# Editing a nanobody against a DUF6984 family protein

The target was a DUF6984 family protein from Paraburkholderia, possibly a single domain of it.

Target sequence: MLRQLTEGETAFIRQIASRLEPADGERLLSDLACARAESQLEDGSLVHFYLDGYVRPAHVGQHTFPFEGRLTDADGAAVCVLLFADPGNRLLELEFLRWADGYLQGPDWATLQIVVKPSPL

Starting nanobody, numbered sequentially along the chain: QVQLQESGGGLVQAGGSLRLSCAASGRDFDRLTIGWFRQAPGKEREFVAAVKIAFGKTYYADSVKGRFTISRDNAKNTVFLQMNSLKPEDTAVYYCAGYHYNRYVYVEEEYEYWGKGTQVTVSS

This is the structural model for those sequences.
Amino acid sequence: MLRQLTEGETAFIRQIASRLEPADGERLLSDLACARAESQLEDGSLVHFYLDGYVRPAHVGQHTFPFEGRLTDADGAAVCVLLFADPGNRLLELEFLRWADGYLQGPDWATLQIVVKPSPL
Amino acid sequence: QVQLQESGGGLVQAGGSLRLSCAASGRDFDRLTIGWFRQAPGKEREFVAAVKIAFGKTYYADSVKGRFTISRDNAKNTVFLQMNSLKPEDTAVYYCAGYHYNRYVYVEEEYEYWGKGTQVTVSS
Repeated sequence: MLRQLTEGETAFIRQIASRLEPADGERLLSDLACARAESQLEDGSLVHFYLDGYVRPAHVGQHTFPFEGRLTDADGAAVCVLLFADPGNRLLELEFLRWADGYLQGPDWATLQIVVKPSPL
Repeated sequence: QVQLQESGGGLVQAGGSLRLSCAASGRDFDRLTIGWFRQAPGKEREFVAAVKIAFGKTYYADSVKGRFTISRDNAKNTVFLQMNSLKPEDTAVYYCAGYHYNRYVYVEEEYEYWGKGTQVTVSS
């Protein structure tokens, strides 16, 4: 069921947009303004975004924005949150990647730190 | 969807080594956990090792700790299981398996994708 983005999701996306090159940041903020969200998994660890009026490219392919969030889960486990774009560089998905074994329990957005995502070598 | 293909199985003498490979194709390699299960004749399939691709965090069954090493090559979308100091009780069909997102790494039922298996036979 489609929903509005949470305050945490919105703040995270805005923080990424502020760190991008101006044209890319403006596009991400424009996407955010028309986005609705749907949680894809029961633990809330995967969120898909739907952009009003946008038809996504047919080809499968996605890439992360060059920043990631670091959070603490409810049980103290480290969590990485990633933001993905589609091939047209449009807002696509958000995923929480939990360091510890098991399902996401409740990431604490108040612990968020934004870092540059390391390039693969 | 994800497809997994094992290679590297074979016959080896006790005390020897083998390296198994698991090539992954399909979506979102970086979001996978990929691991190995094995099934000896007449026994239940059991967990061997896994790696969470995004972090490189590894997990091992107690029976293989110190002898087996799981690793990844993200450029080739491939996971390796280096098996050293092999024993006859390591004889089994080894399956590569994987899942996306956060799940329980030791629980076979959590794994969504499975390879066909590769035979490892350790002679005394």

All structures were computer models, and every effect on binding was predicted from them rather than measured.

## Design 1

Y101R + Y104S + Y106F, all in CDR3, was computed to be strongly unfavorable. Binder Y101 had packed against target L41, L46 and E95, and binder Y104 against target G102 and Y103, while Y106 only grazed target D101. The variant could not be placed reliably. Losing two aromatic contacts may have been responsible, but the edits were not separated.

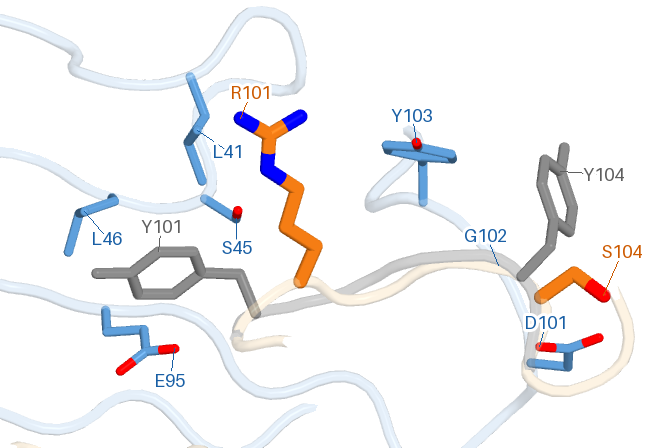
Y101R and Y104S laid onto the baseline pose near target L41, L46, E95 and Y103, with old side chains gray, new ones orange and target residues blue. Here and below, any dashes link polar atoms that lie close in one sampled model; only those that persist from model to model count as bonds in the text.

## Design 2

K57R in CDR2 gave a large predicted loss. The binder's lysine had lain against target W99, and with arginine no dependable pose emerged. Since the charge was preserved, the broader guanidinium group may have fitted poorly beside the tryptophan.

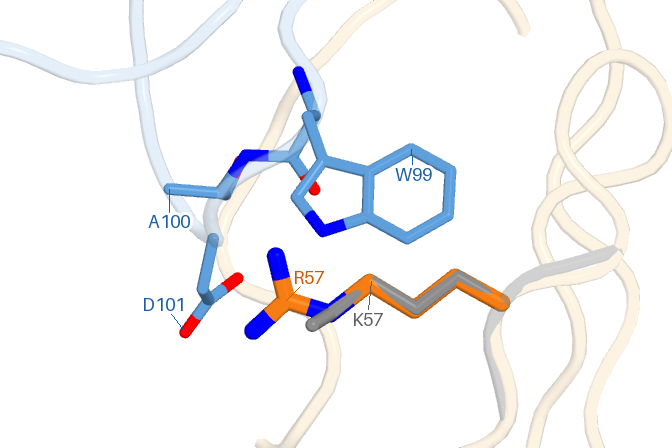
K57R laid onto the baseline pose beside target W99, A100 and D101.

## Design 3

Y106R in CDR3 was favored by the calculation and became the baseline. Both tyrosine and arginine only brushed target D101, and binder R31 stopped packing against target E95. A positive charge near the aspartate may have helped, but no salt bridge appeared there, so the contacts left the gain unexplained.

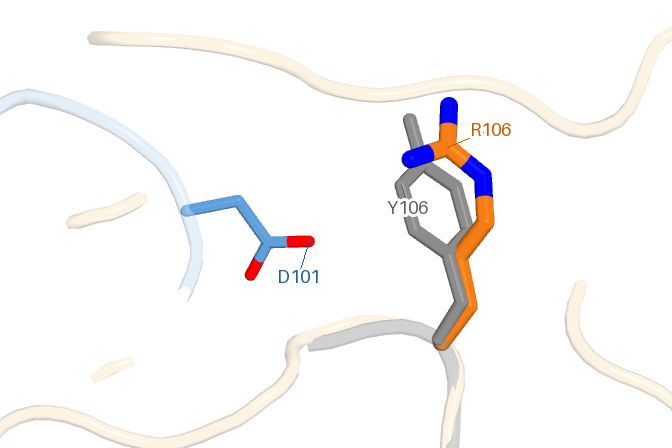
Y106R next to target D101.

## Design 4

F55W + Y101F + R103Y was far inferior by the score. Binder F55, in CDR2, had rested on target C80, L97, R98 and W99, and binder R103 had packed against target Y103 while making a backbone hydrogen bond with target G102. The edits enlarged the ring at 55, removed the hydroxyl at 101 and replaced the charge at 103. With no reliable pose, none could be singled out.

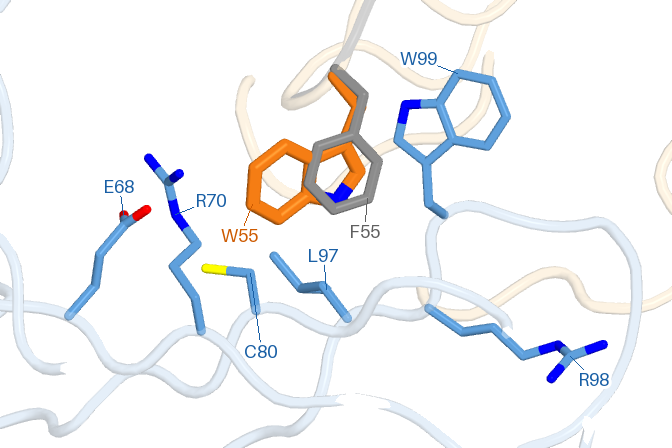
F55W laid onto the baseline pose among target C80, L97, R98 and W99.

## Design 5

V105Q in CDR3 was predicted to be roughly neutral and was not kept. Binder V105 had packed on target D101 and hydrogen-bonded to it through its own backbone, whereas glutamine made no stable contact and the pose shifted.

Binder K52 and N102 lost their hydrogen bonds to the backbone of target R98. In exchange, K52 formed a salt bridge with target E95, and binder D28 and R31 engaged target Q62. The gains and losses apparently balanced.

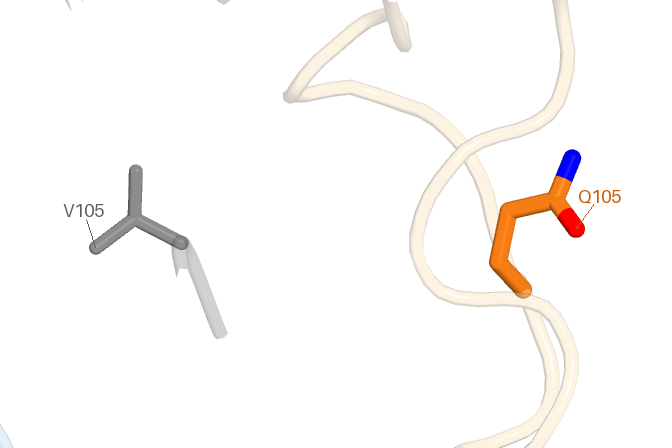
V105Q, with the old binder laid onto the new pose and no target residue close enough to draw.

## Design 6

For D28R + F55W + N102E, the calculation gave a large loss. Binder D28, in CDR1, had hardly reached target Q62, but binder N102 had hydrogen-bonded to the backbone of target F96 and R98. Glutamate is longer and lacks asparagine's side-chain donor, so it may have suited that strand poorly. No credible pose was found, however, and the other edits could also have been responsible.

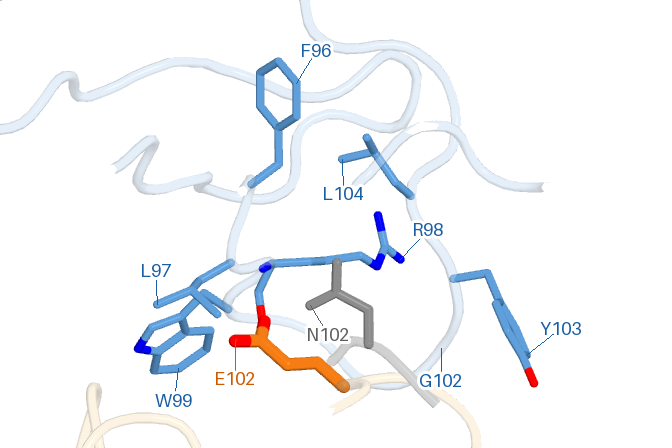
N102E laid onto the baseline pose near target F96, L97 and R98.

## Design 7

K52Q in CDR2 was strongly disfavored by the calculation. Binder K52 had made a hydrogen bond to the backbone of target R98, and the variant had no trustworthy pose. Glutamine can also donate hydrogen bonds, which suggested that lysine's reach or charge mattered.

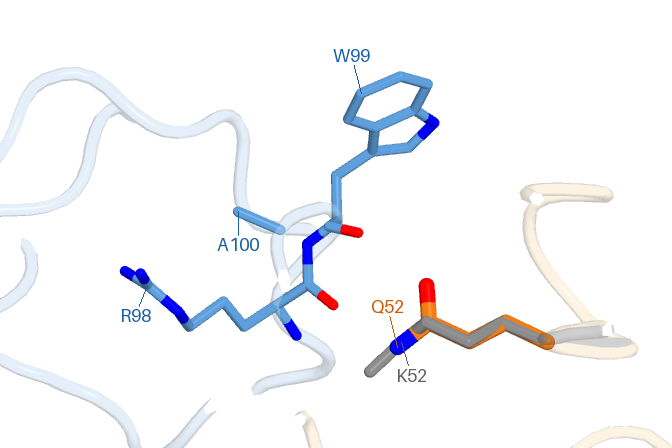
K52Q laid onto the baseline pose beside target R98, W99 and A100.

## Design 8

F55W + K57N + Y59L was predicted to be highly deleterious. All three CDR2 positions had faced target W99: F55 and K57 packed against it, while Y59 lightly touched it along with target A100 and D101. Reshaping this whole surface left no convincing pose. Tryptophan at 55 had again accompanied a large loss, though never as the only edit.

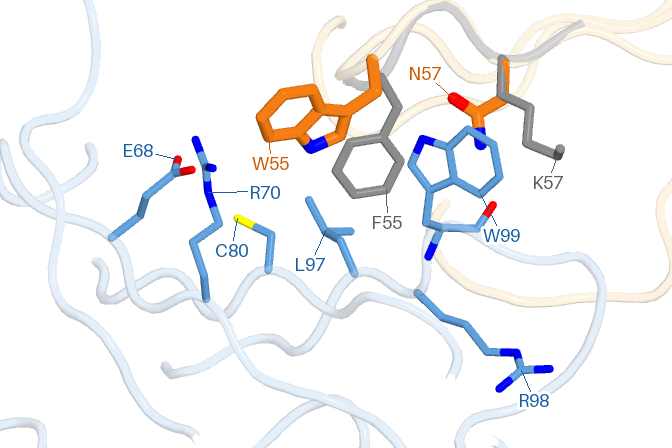
F55W and K57N laid onto the baseline pose near target C80, L97 and W99.

## Design 9

Y59E was far inferior to the baseline by the score. Binder Y59 had only skimmed target W99, A100 and D101, yet its replacement left the pose uncertain. Repulsion between the new glutamate and target D101 was one plausible cause, and loss of the ring was another.

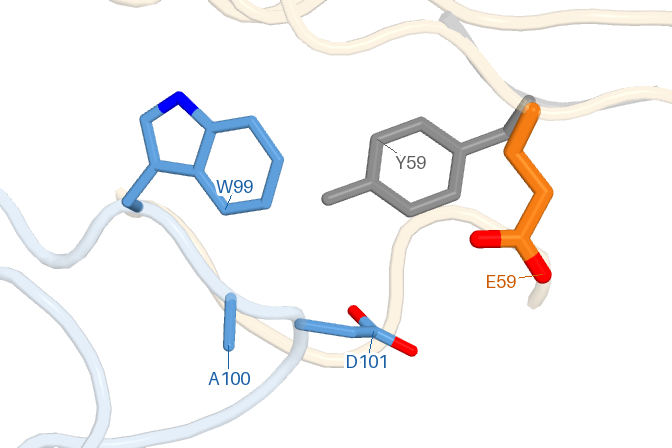
Y59E laid onto the baseline pose near target W99, A100 and D101.

## Design 10

D28P + R31K + Y101G produced a large predicted loss. Binder R31, in CDR1, had packed on target F84 and formed salt bridges with target E93 and E95. Lysine kept the charge but offered fewer hydrogen-bonding groups, glycine removed the ring at 101, and proline constrained CDR1. The variant could not be positioned with confidence, and the cost could not be divided among the edits.

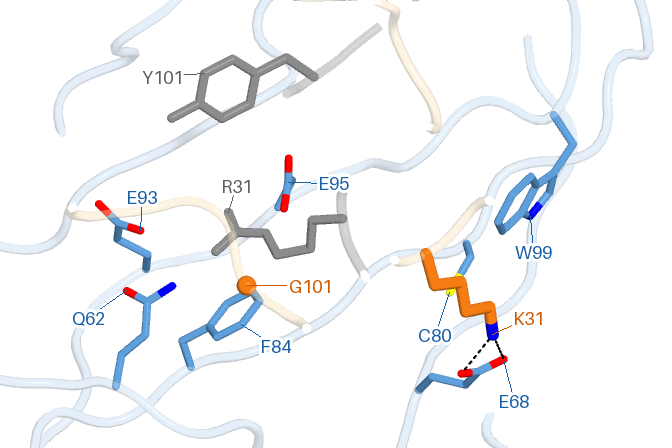
R31K and Y101G, shown with target residues including F84, E93 and E95.

## Design 11

Y101R + Y104M + E110S was computed to be very unfavorable. Binder E110 had hydrogen-bonded to target Y103 and packed against it, and binder Y104 had contacted the same residue. The short serine and flexible methionine may have weakened this grip. No reliable pose remained to show this, and Y101R, shared with design 1, was also a possible cause.

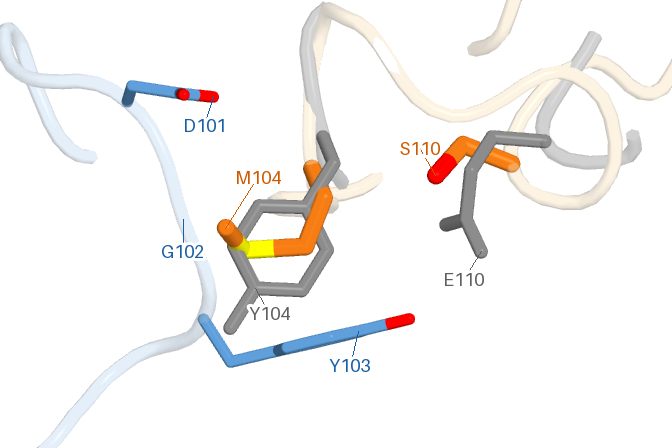
Y104M and E110S near target D101, G102 and Y103.

## Design 12

D28N + R103K + Y104R was superior by the score and became the baseline. Binder N28 made no lasting contact. K103 kept the backbone hydrogen bond with target G102 but no longer packed on target Y103, while R104 packed on Y103 but not G102. Elsewhere, binder Y59 gained packing and a hydrogen bond to the backbone of target D101, and binder R31 reached target L97.

The three edits together made the binder more positive, which may have suited the acidic residues at the site. None could be credited alone, but position 104 evidently did not require an aromatic ring.

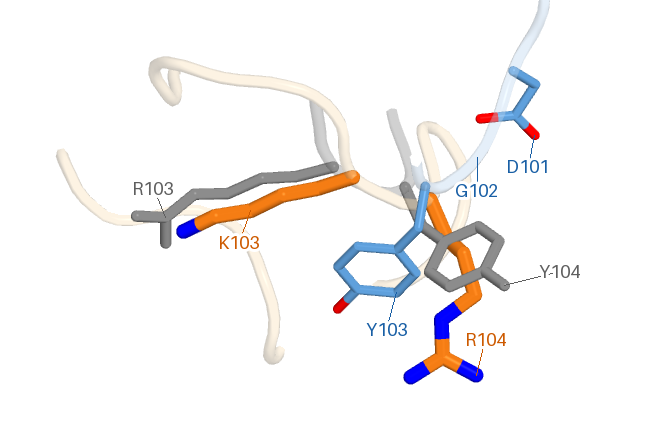
R103K and Y104R beside target D101, G102 and Y103.

## Design 13

With F55Q came a large predicted loss. Binder F55 had covered target C80, L97, R98 and W99, but glutamine retained only W99, and binder K52 lost its hydrogen bond to the backbone of target R98. This single edit suggested that the largely hydrophobic patch needed a broad nonpolar partner, which might also have held K52 in place.

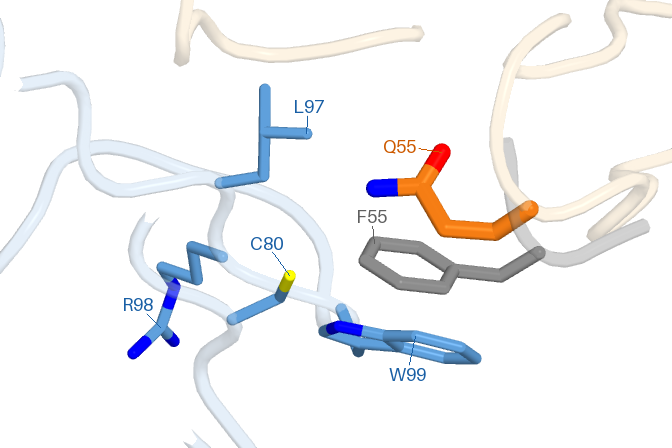
F55Q against target C80, L97, R98 and W99.

## Design 14

A54M + E112D was predicted to be beneficial and was carried forward. In CDR2, binder A54 had made no steady contact, whereas the longer methionine packed on target L97. Binder R31 also gained a hydrogen bond to target Q62. Position 112, in CDR3, had no stable contact before or after. The added hydrophobic packing was the likelier explanation, although A54M was not tested alone.

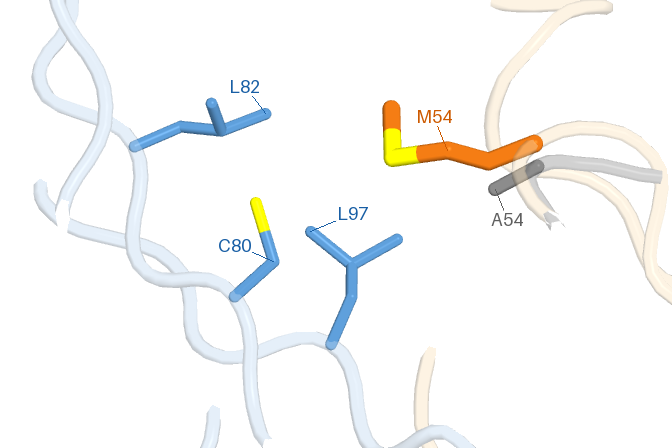
A54M near target C80, L82 and L97.

## Design 15

Y99H + V105L + V107E, all in CDR3, was disfavored by the calculation. Binder positions 99 and 107 made no steady target contact in either form, and L105 kept valine's interactions with target D101. The losses lay elsewhere: binder K57 no longer packed on target W99, nor binder Y59 on target D101, and binder N102 lost a hydrogen bond to target S45. The edits may have acted indirectly through the shape of the loop.

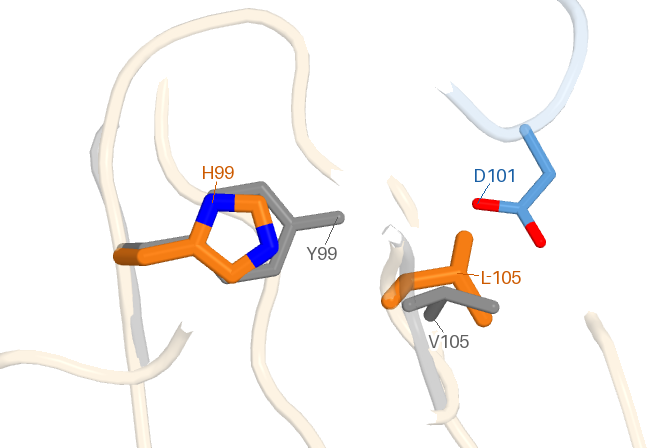
V105L and Y99H, shown with target D101.

## Design 16

Y101G alone was inferior by the score. The binder's tyrosine had packed on target L41, L46 and E95, while glycine only grazed target E95 and L97. Binder M54 gained contact with target L82, and binder N102 packed on target L97 but lost its bond to target S45. The new packing apparently did not make up for uncovering the two leucines.

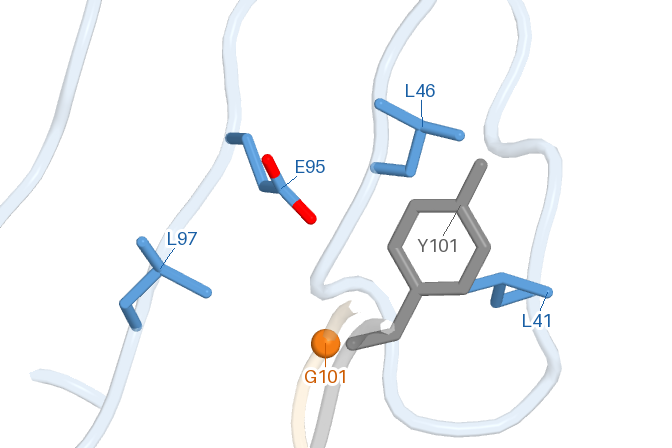
Y101G beside target L41, L46, E95 and L97.

## Design 17

F55I + Y101G was computed to be strongly unfavorable. Binder I55 packed only on target W99, and G101 scarcely reached target L41 and E95. Binder R31 lost its packing on target L97 but gained a salt bridge with target E93, while binder N28 and M54 gained contacts with target Q62 and L82, respectively.

Y101G alone had cost less against the same baseline, pointing to F55I for the additional loss. Hydrophobicity alone seemed insufficient at 55, since branched isoleucine, like glutamine, covered less of the patch than the flat ring.

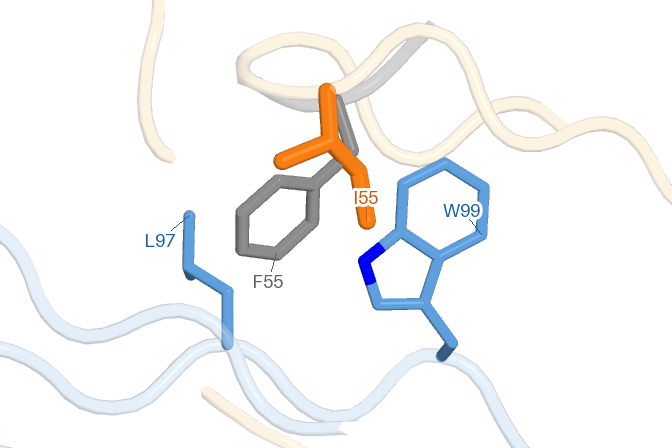
F55I near target L97 and W99, with the old binder laid onto the new pose.

## The final design and the target's preferences

Design 14 was the best overall, carrying D28N + A54M + R103K + Y104R + Y106R + E112D. It was far superior to the start by the score, and its interface was modelled with confidence.

Final sequence: QVQLQESGGGLVQAGGSLRLSCAASGRNFDRLTIGWFRQAPGKEREFVAAVKIMFGKTYYADSVKGRFTISRDNAKNTVFLQMNSLKPEDTAVYYCAGYHYNKRVRVEEEYDYWGKGTQVTVSS

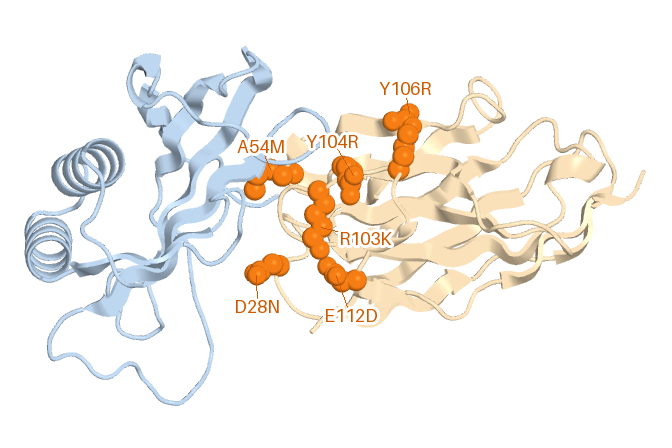
The final complex, with the target pale blue, the binder pale orange and side chains that differ from the start as orange spheres.

The predictions favored nonpolar cover for the target's strands: phenylalanine at binder position 55 over target C80, L97, R98 and W99, probably methionine at 54 against target L97, and tyrosine at 101 against target L41 and L46. Single edits also supported keeping binder K52 for the backbone of target R98, K57 against target W99, and Y59 beside target D101.

The remaining polar anchors were less directly tested. Binder R31 paired with target E95, N102 bonded to the backbone of target F96 and R98, and E110 bonded to target Y103. Binder positions 103 and 105 used their backbones to reach target G102 and D101. Along this target loop the calculation favored arginine at binder position 106 and accepted lysine at 103 with arginine at 104.

The predictions argued against removing the rings at binder positions 55 and 101, placing an acid at 59, or replacing the lysines at 52 and 57, where even arginine at 57 was disfavored.